Interviewer: The target is Pol poly from Labeo rohita.

Target sequence: MLKVFDRSVYGHEASRQLATLRQGRRSAADFAIEFCTLAATCEWNEPALTARFLEGLTGEIKEEILARDLPSSLDQLVEMGYSPLQIL

Starting binder: MSSKKKKEKKLSPKELLEKYPDLIYRIFSISLYLAIAEARLSGKEDPKYIAEVAKQMLERAFQVAQPIAEAEAKEEQ

In silico complex, binder last:
């Protein structure tokens, strides 16, 4: 079993897709679904995932997130926005 | 009869949640957060709308997990 080559080849394709995925015309929620699907099949660390995710967002959603403290993981991003005070 | 079982090889929502809890949670949580943020920016921040969106995001999280489970089943062949 060639773990270096297997991981490199398998994660390389998902990583290329993650590096180029953009929100485009889809909603931010649809973008997040595609992003997290790809992230599940590769081994990016959380800061890299978070930075790429924020880079791929467009519009006012991106600006609203960046106006707060910059998260260091996707889970932290959710915690920042999922505060009960922010939802209500 | 046996040939149709291959097309209906689906994990139940309970089985998907047991195998892929982190994936389902991440997709649901992030997509819901962003949908709520978009609703806030559009002036559609309504509790009934938010509840419907949450239901939809959870359903989509399970829909995403299903093909991943099927792909892993194929890798064991």
């Amino acid at each position: 079993m060639l773990k270096v080559f297997d991981r490199s080849v398998y994660g390389h394709e998902a990583s290329r897709q993650l590096a180029t995925l953009r929100q485009g015309r889809r909603s931010a929620a649809d973008f997040a679904i595609e992003f997290c699907t790809l992230a599940a099949t590769c081994e990016w660390n959380e800061p890299a995932l978070t930075a790429r995710f924020l880079e791929g967002l467009t519009g006012e959603i991106k600006e609203e997130i960046l106006a707060r403290d910059l998260p260091s993981s996707l889970d932290q991003l959710v915690e920042m926005g999922y505060s009960p005070l922010q939802i209500l | 009869m046996s040939s149709k079982k291959k097309k209906e090889k689906k994990l139940s929502p309970k089985e998907l949640l047991e195998k892929y809890p982190d994936l389902i949670y991440r997709i649901f949580s992030i997509s819901l957060y962003l949908a709520i943020a978009e609703a806030r920016l559009s002036g559609k921040e309504d509790p009934k709308y938010i509840a419907e969106v949450a239901k939809q995001m959870l359903e989509r999280a399970f829909q995403v997990a299903q093909p991943i489970a099927e792909a892993e089943a194929k890798e064991e062949q």

Every structure and binding outcome discussed here comes from computation rather than experiment.

What happens to the starting binder, our initial reference, with Ser31Arg+Leu34Phe?

Designer: Both sit in the binder's second helix, Ser31 against target Ala29 and Ile33, Leu34 against target Ala28 and Phe53. Computed binding goes down sharply, and no reliable bound arrangement emerges. Larger side chains probably crowd this snug surface, though either replacement could be responsible.

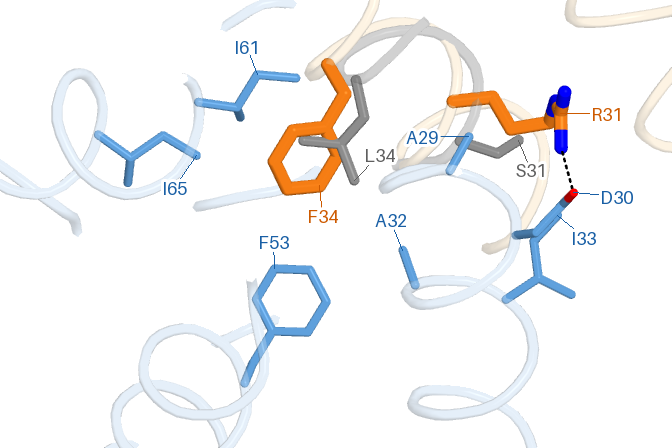
Ser31Arg+Leu34Phe, with old side chains gray, new ones orange, and target residues, including Ala29, Ile33 and Phe53, blue. The close-ups each come from a single predicted structure, whose polar contacts are dashed; a bond that most other predictions lack is treated as absent in the text.

Interviewer: What about Ile30Met+Leu41Tyr, on the same helix?

Designer: Binder Ile30 nestles among target Phe53, Leu74 and Val78, while Leu41 meets target Glu60 and Ile61. This candidate scores below the reference. The binder shifts, with Met30 touching target Cys36 and Phe53 and Tyr41 only grazing the surface. Binder Arg26 also loses its salt bridge to target Asp75. The new shapes seem to fit less well.

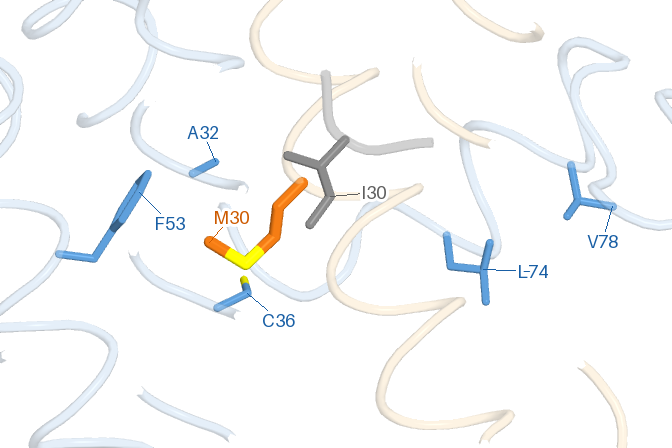
Ile30Met beside target Cys36, Phe53, Leu74 and Val78.

Interviewer: How does Ile30Leu+Leu32Val fare?

Designer: Ile30 occupies that hydrophobic patch, and nearby binder Leu32 rests on target Tyr82. The pair is predicted to diminish binding. The binder moves, Leu30 keeps only target Phe53, and Val32 meets target Leu77 instead. Both replacements remain hydrophobic, which suggests that branching and reach matter too.

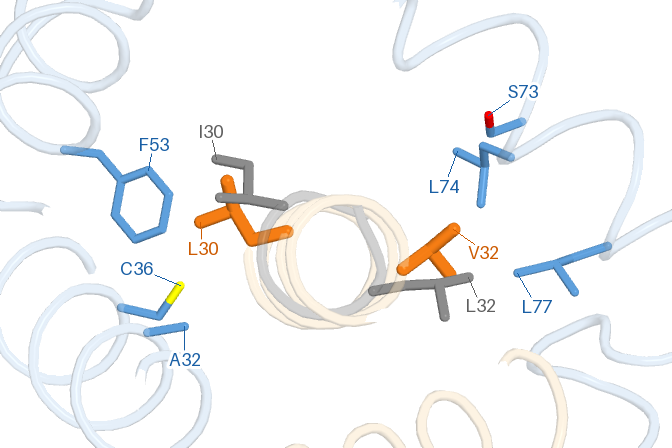
Ile30Leu+Leu32Val near target Phe53 and Leu77, with the old binder superimposed on the new pose.

Interviewer: And Leu23Phe+Arg60Ser?

Designer: Leu23, in the binder's second helix, touches target Ala40. Arg60, in the third, forms a salt bridge with target Asp30 and leans on target Ile33. The candidate is expected to be a much weaker binder and cannot be placed with confidence. Losing the charge pair, crowding by the ring, or both may explain it.

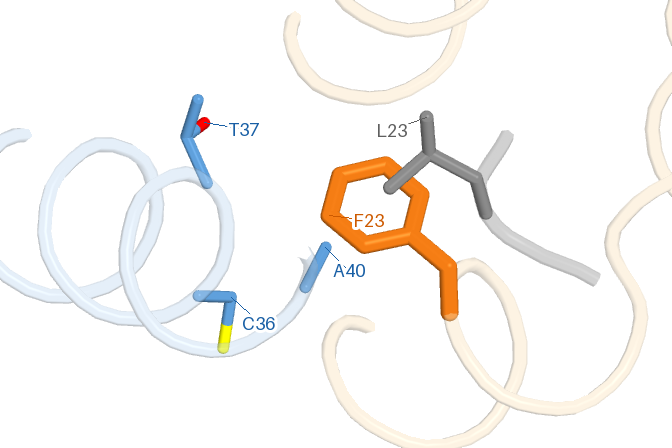
Leu23Phe beside target Cys36, Thr37 and Ala40.

Interviewer: What does Ile27Val+Ser31Gly do?

Designer: From the binder's second helix, both original residues touch target Ile33, and Ser31 also meets target Ala29. The candidate underperforms in silico. Val27 now contacts target Cys36, while Gly31 only brushes target Ala29. Trimming both probably leaves the target's Ile33 less covered, and glycine may loosen the helix.

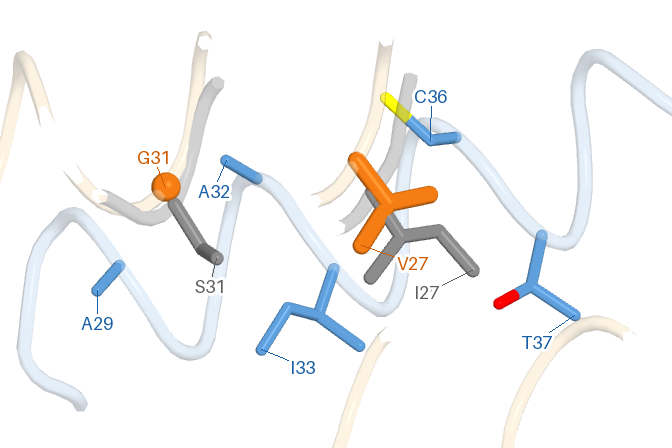
Ile27Val+Ser31Gly with target Ala29, Ile33 and Cys36.

Interviewer: Where does Tyr33Glu+Arg40Lys land?

Designer: On that same helix, Tyr33 lies against target Ile65 and Gly81, and Arg40 sits near the similarly charged target Arg68. This scores far below the reference, with no dependable complex. Glutamate likely puts a charge where a ring covered nonpolar surface, while lysine leaves the potential repulsion in place.

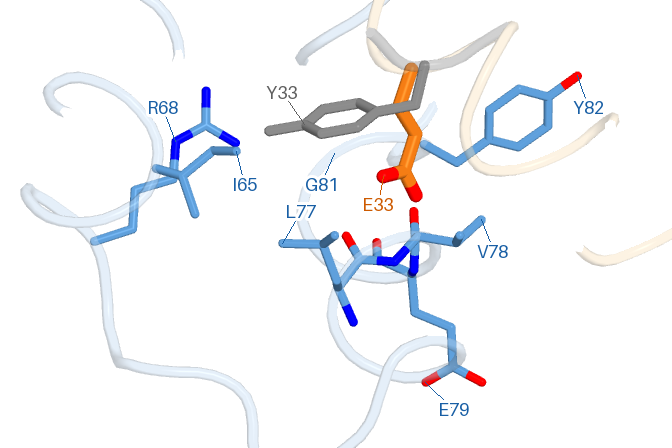
Tyr33Glu superimposed on the earlier pose, near target Ile65, Gly81 and Tyr82.

Interviewer: What comes of Ser31Ala+Glu45Arg?

Designer: Binder Ser31 touches target Ala29 and Ile33, whereas Glu45, in a binder loop, has no lasting partner. Computed binding is essentially unchanged, so the reference stays. Ala31 keeps target Ile33 and Arg45 makes no stable contact, suggesting the serine hydroxyl is dispensable.

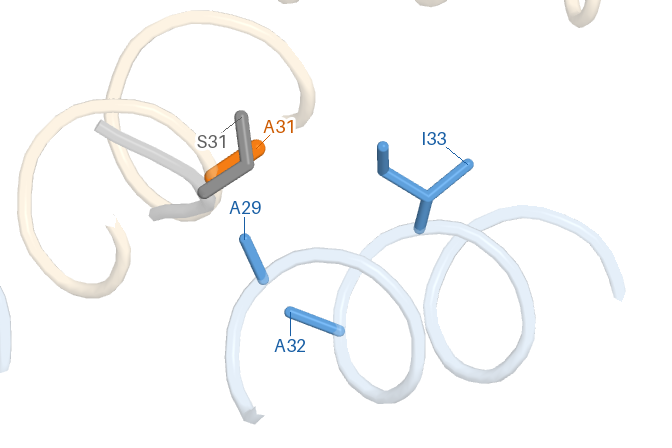
Ser31Ala beside target Ala29, Ala32 and Ile33.

Interviewer: And Arg26Lys+Ala37Leu?

Designer: Both lie in the binder's second helix. Arg26 pairs with target Glu46 and Asp75 while resting on target Cys36 and Leu74, and Ala37 just grazes target Ile61. The candidate scores about level with the reference and is not kept. Lys26 retains only the Glu46 bridge, Leu37 reaches target Ile61 and Glu64, and binder Tyr33 gains a backbone hydrogen bond with target Tyr82. Gains and losses may cancel.

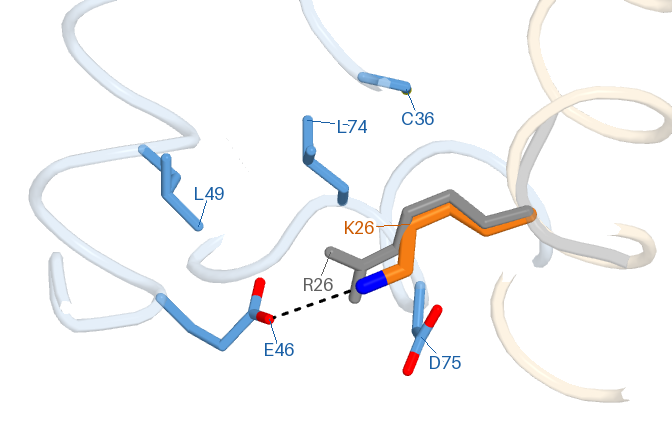
Arg26Lys among target Cys36, Glu46, Leu74 and Asp75.

Interviewer: What about the combination Ser31Ala+Ala37Leu?

Designer: Again, binder Ser31 starts against target Ala29 and Ile33, with Ala37 scarcely reaching target Ile61. The pair outperforms the reference in silico and takes its place. Ala31 sits on target Ile33, Leu37 meets target Glu64, and binder Tyr33 gains that backbone hydrogen bond. Leucine's reach may pay off when binder Arg26 is intact, but neither replacement is tested alone.

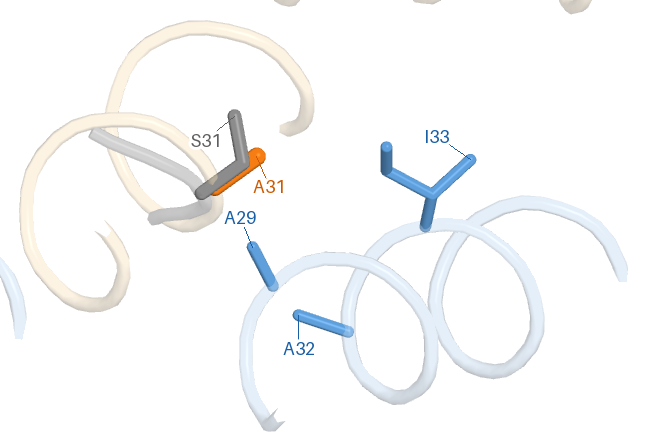
Ser31Ala with target Ala29, Ala32 and Ile33.

Interviewer: How does Arg26Trp+Tyr33Val compare with this reference?

Designer: Binder Arg26 holds its salt bridges, and Tyr33 now lies across target Leu77, Gly81 and Tyr82. Replacing them is predicted to diminish binding greatly. The binder repositions, Trp26 keeps only target Cys36, and Val33 meets target Ser73, Leu74 and Leu77. Losing both the charge pairing and the tyrosine's broad face probably unseats the helix.

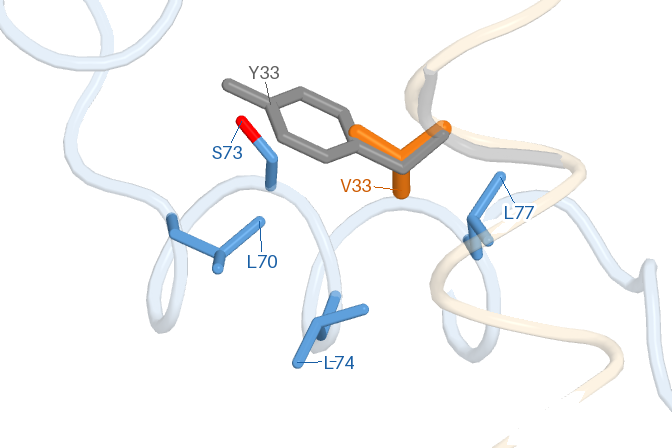
Tyr33Val near target Ser73, Leu74 and Leu77, with the old binder superimposed on the new pose.

Interviewer: What happens with Ala35Val+Leu41Phe?

Designer: In the binder's second helix, Ala35 skims target Ala29, and Leu41 contacts target Glu60 and Ile61. Computed binding goes down. Val35 still hardly reaches its neighbor, while Phe41 keeps the leucine's partners and adds target Glu64. These contacts do not explain the decline.

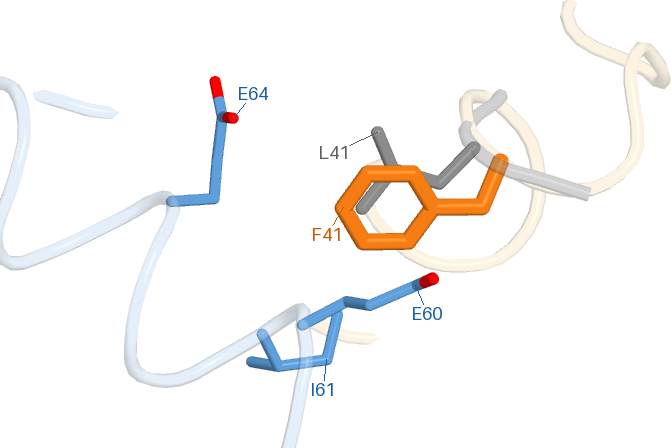
Leu41Phe beside target Glu60, Ile61 and Glu64.

Interviewer: And with Arg26Leu+Tyr33Lys?

Designer: Binder Arg26 bridges to target Glu46 and Asp75, and Tyr33 covers target Leu77, Gly81 and Tyr82. This is expected to be a far weaker binder, with no trustworthy placement. It removes a charge from acidic partners and adds one to a largely nonpolar patch, both plausibly costly.

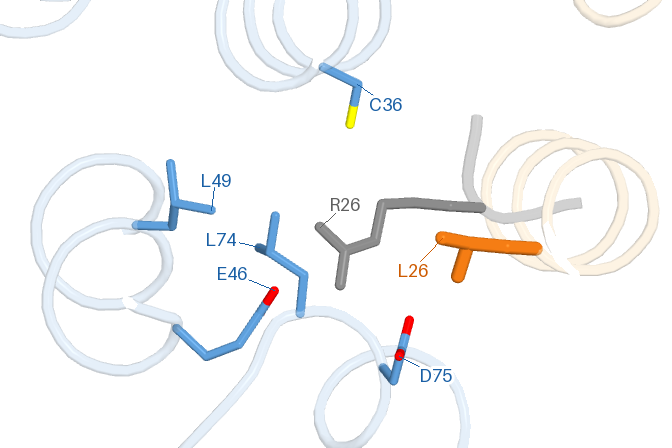
Arg26Leu superimposed on the earlier pose, near target Glu46, Leu74 and Asp75.

Interviewer: How about Tyr33Phe+Arg60Trp?

Designer: Binder Tyr33 covers that same patch, while Arg60 engages target Asp30 and Ile33. The candidate underperforms badly in silico, and its bound position is uncertain. Tryptophan cannot form the salt bridge, a loss shared with the earlier Arg60Ser, but the missing tyrosine hydroxyl could also matter.

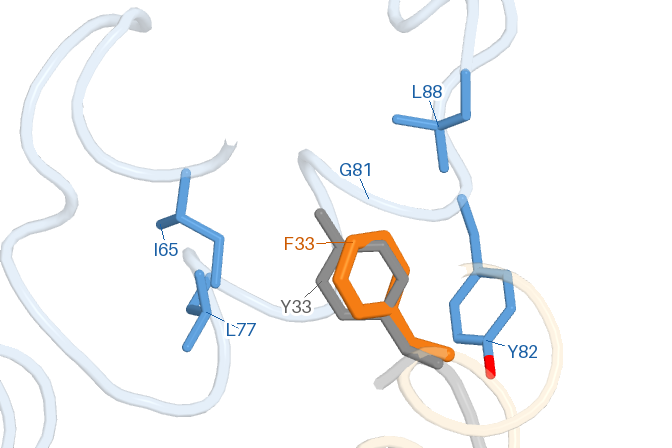
Tyr33Phe superimposed on the earlier pose, near target Leu77, Gly81 and Tyr82.

Interviewer: What does Val64Ser+Glu75Ala do?

Designer: Both belong to the binder's third helix, where Val64 touches target Thr37 and Glu75 has no regular partner. The pair is predicted to boost binding and joins the reference. Ser64 stays against target Thr37 and adds a hydrogen bond, while Ala75 brushes target Lys3. Matching one hydroxyl with another may help, although the two contributions cannot be separated.

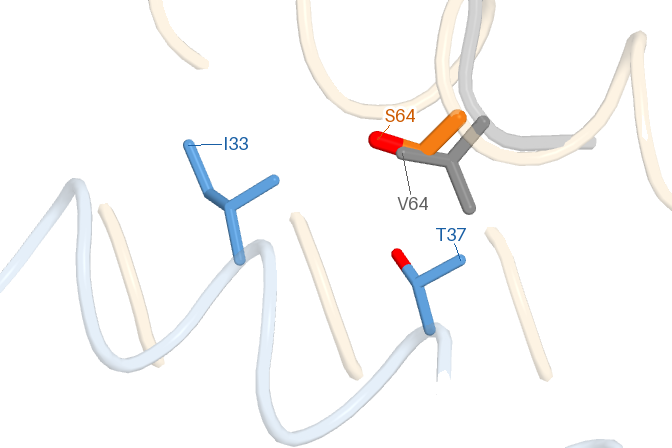
Val64Ser beside target Ile33 and Thr37.

Interviewer: Where does Ala31Gly+Leu32Pro land?

Designer: Binder Ala31 rests on target Ile33, and Leu32 on target Tyr82. Computed binding goes down steeply. Gly31 merely skims target Ala29, Pro32 holds no contact, and binder Ser29 and Tyr33 lose their backbone hydrogen bonds with target Tyr82. Adjacent glycine and proline probably destabilize the helix.

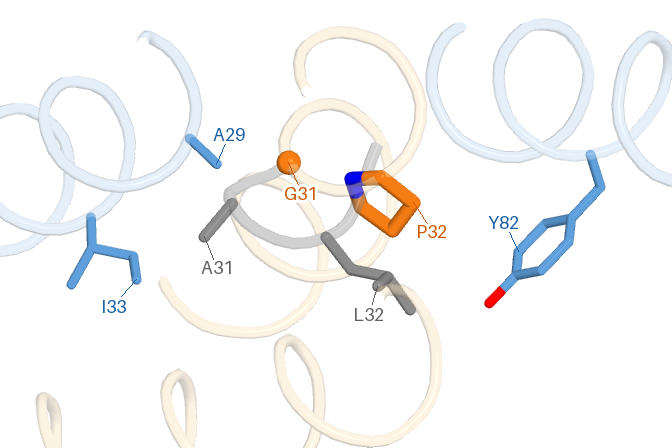
Ala31Gly+Leu32Pro with target Ala29, Ile33 and Tyr82.

Interviewer: What about Ile30Phe+Tyr33Ile?

Designer: Here binder Ile30 contacts target Leu74 and Val78, and Tyr33 spans target Leu77, Gly81 and Tyr82. The candidate scores below the reference. Phe30 meets target Ala32 and Cys36 instead, Ile33 keeps only target Gly81, and the backbone hydrogen bonds with target Tyr82 disappear. The likely cost is a looser hold on the target helix carrying Val78 and Tyr82.

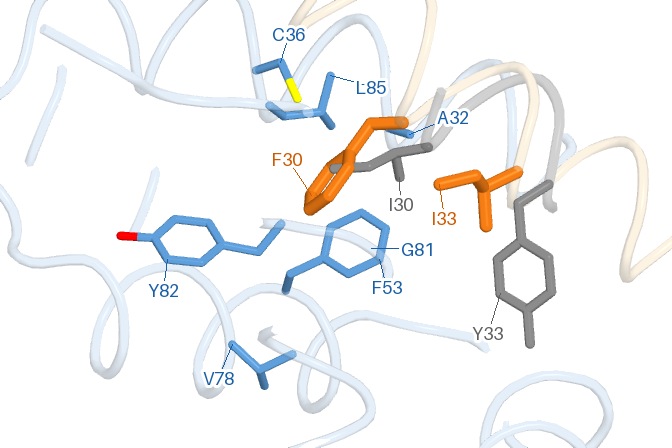
Ile30Phe+Tyr33Ile among target Ala32, Cys36, Val78, Gly81 and Tyr82.

Interviewer: How does Ala35Arg+Glu38Asp fare?

Designer: In the binder's second helix, Ala35 grazes target Ala29 and Glu38 leans on target Ile61. This candidate is expected to be a stronger binder and becomes the reference. Arg35 settles against target Ala29, and Asp38 retains target Ile61. Binder Ile30 trades target Leu74 for Ala32 and Phe53, while binder Leu34 leaves that phenylalanine. Arginine's longer reach or this repacking may help, with neither replacement isolated.

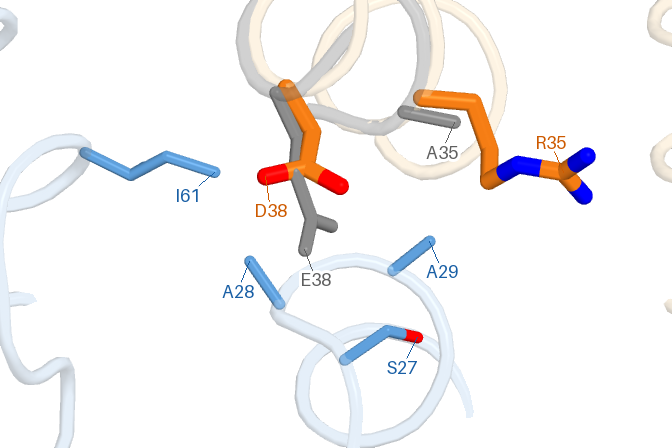
Ala35Arg+Glu38Asp beside target Ser27, Ala28, Ala29 and Ile61.

Interviewer: Which design is best overall?

Designer: The one carrying Ser31Ala+Ala35Arg+Ala37Leu+Glu38Asp+Val64Ser+Glu75Ala. It scores far above the start, with a confidently predicted interface.

Final sequence: MSSKKKKEKKLSPKELLEKYPDLIYRIFSIALYLRILDARLSGKEDPKYIAEVAKQMLERAFQSAQPIAEAEAKAEQ

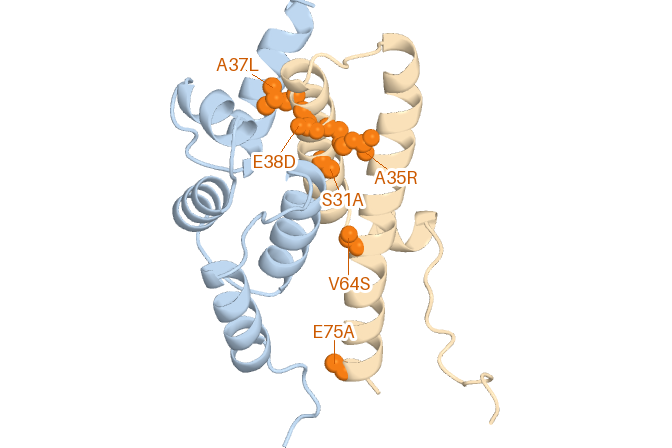
The whole final complex, with the target pale blue, the binder pale orange, and side chains that differ from the start as orange spheres.

Interviewer: So what does this target want from a binder?

Designer: The predictions favor an intact second helix with a closely fitted hydrophobic face. That means branched Ile30 against target Ala32, Phe53 and Val78, small Ala31 against target Ile33, Leu32 on target Tyr82, and the Tyr33 ring across target Leu77, Gly81 and Tyr82. Binder leucines at 23, 34, 37 and 41 extend the face.

Around it, they favor binder Arg26 paired with target Glu46 and Asp75, and binder Arg60 with target Asp30, although lysine at 26 is tolerated alongside Leu37. Binder Arg35 with Asp38, and Ser64 with Ala75, are favored as pairs. The Ser64 hydrogen bond is an uncertain explanation, since the final model instead has binder Ile68 on target Thr37 and Thr41, and Ala75 on target Phe5.

They disfavor glycine or proline in the middle of the binding helix, uncharged residues at binder positions 26 and 60, aromatic rings at 41, added bulk at 31 and 34 together, and every tested departure from Ile30 or Tyr33. Each warning rests on paired replacements, so the blame on any single position remains an inference.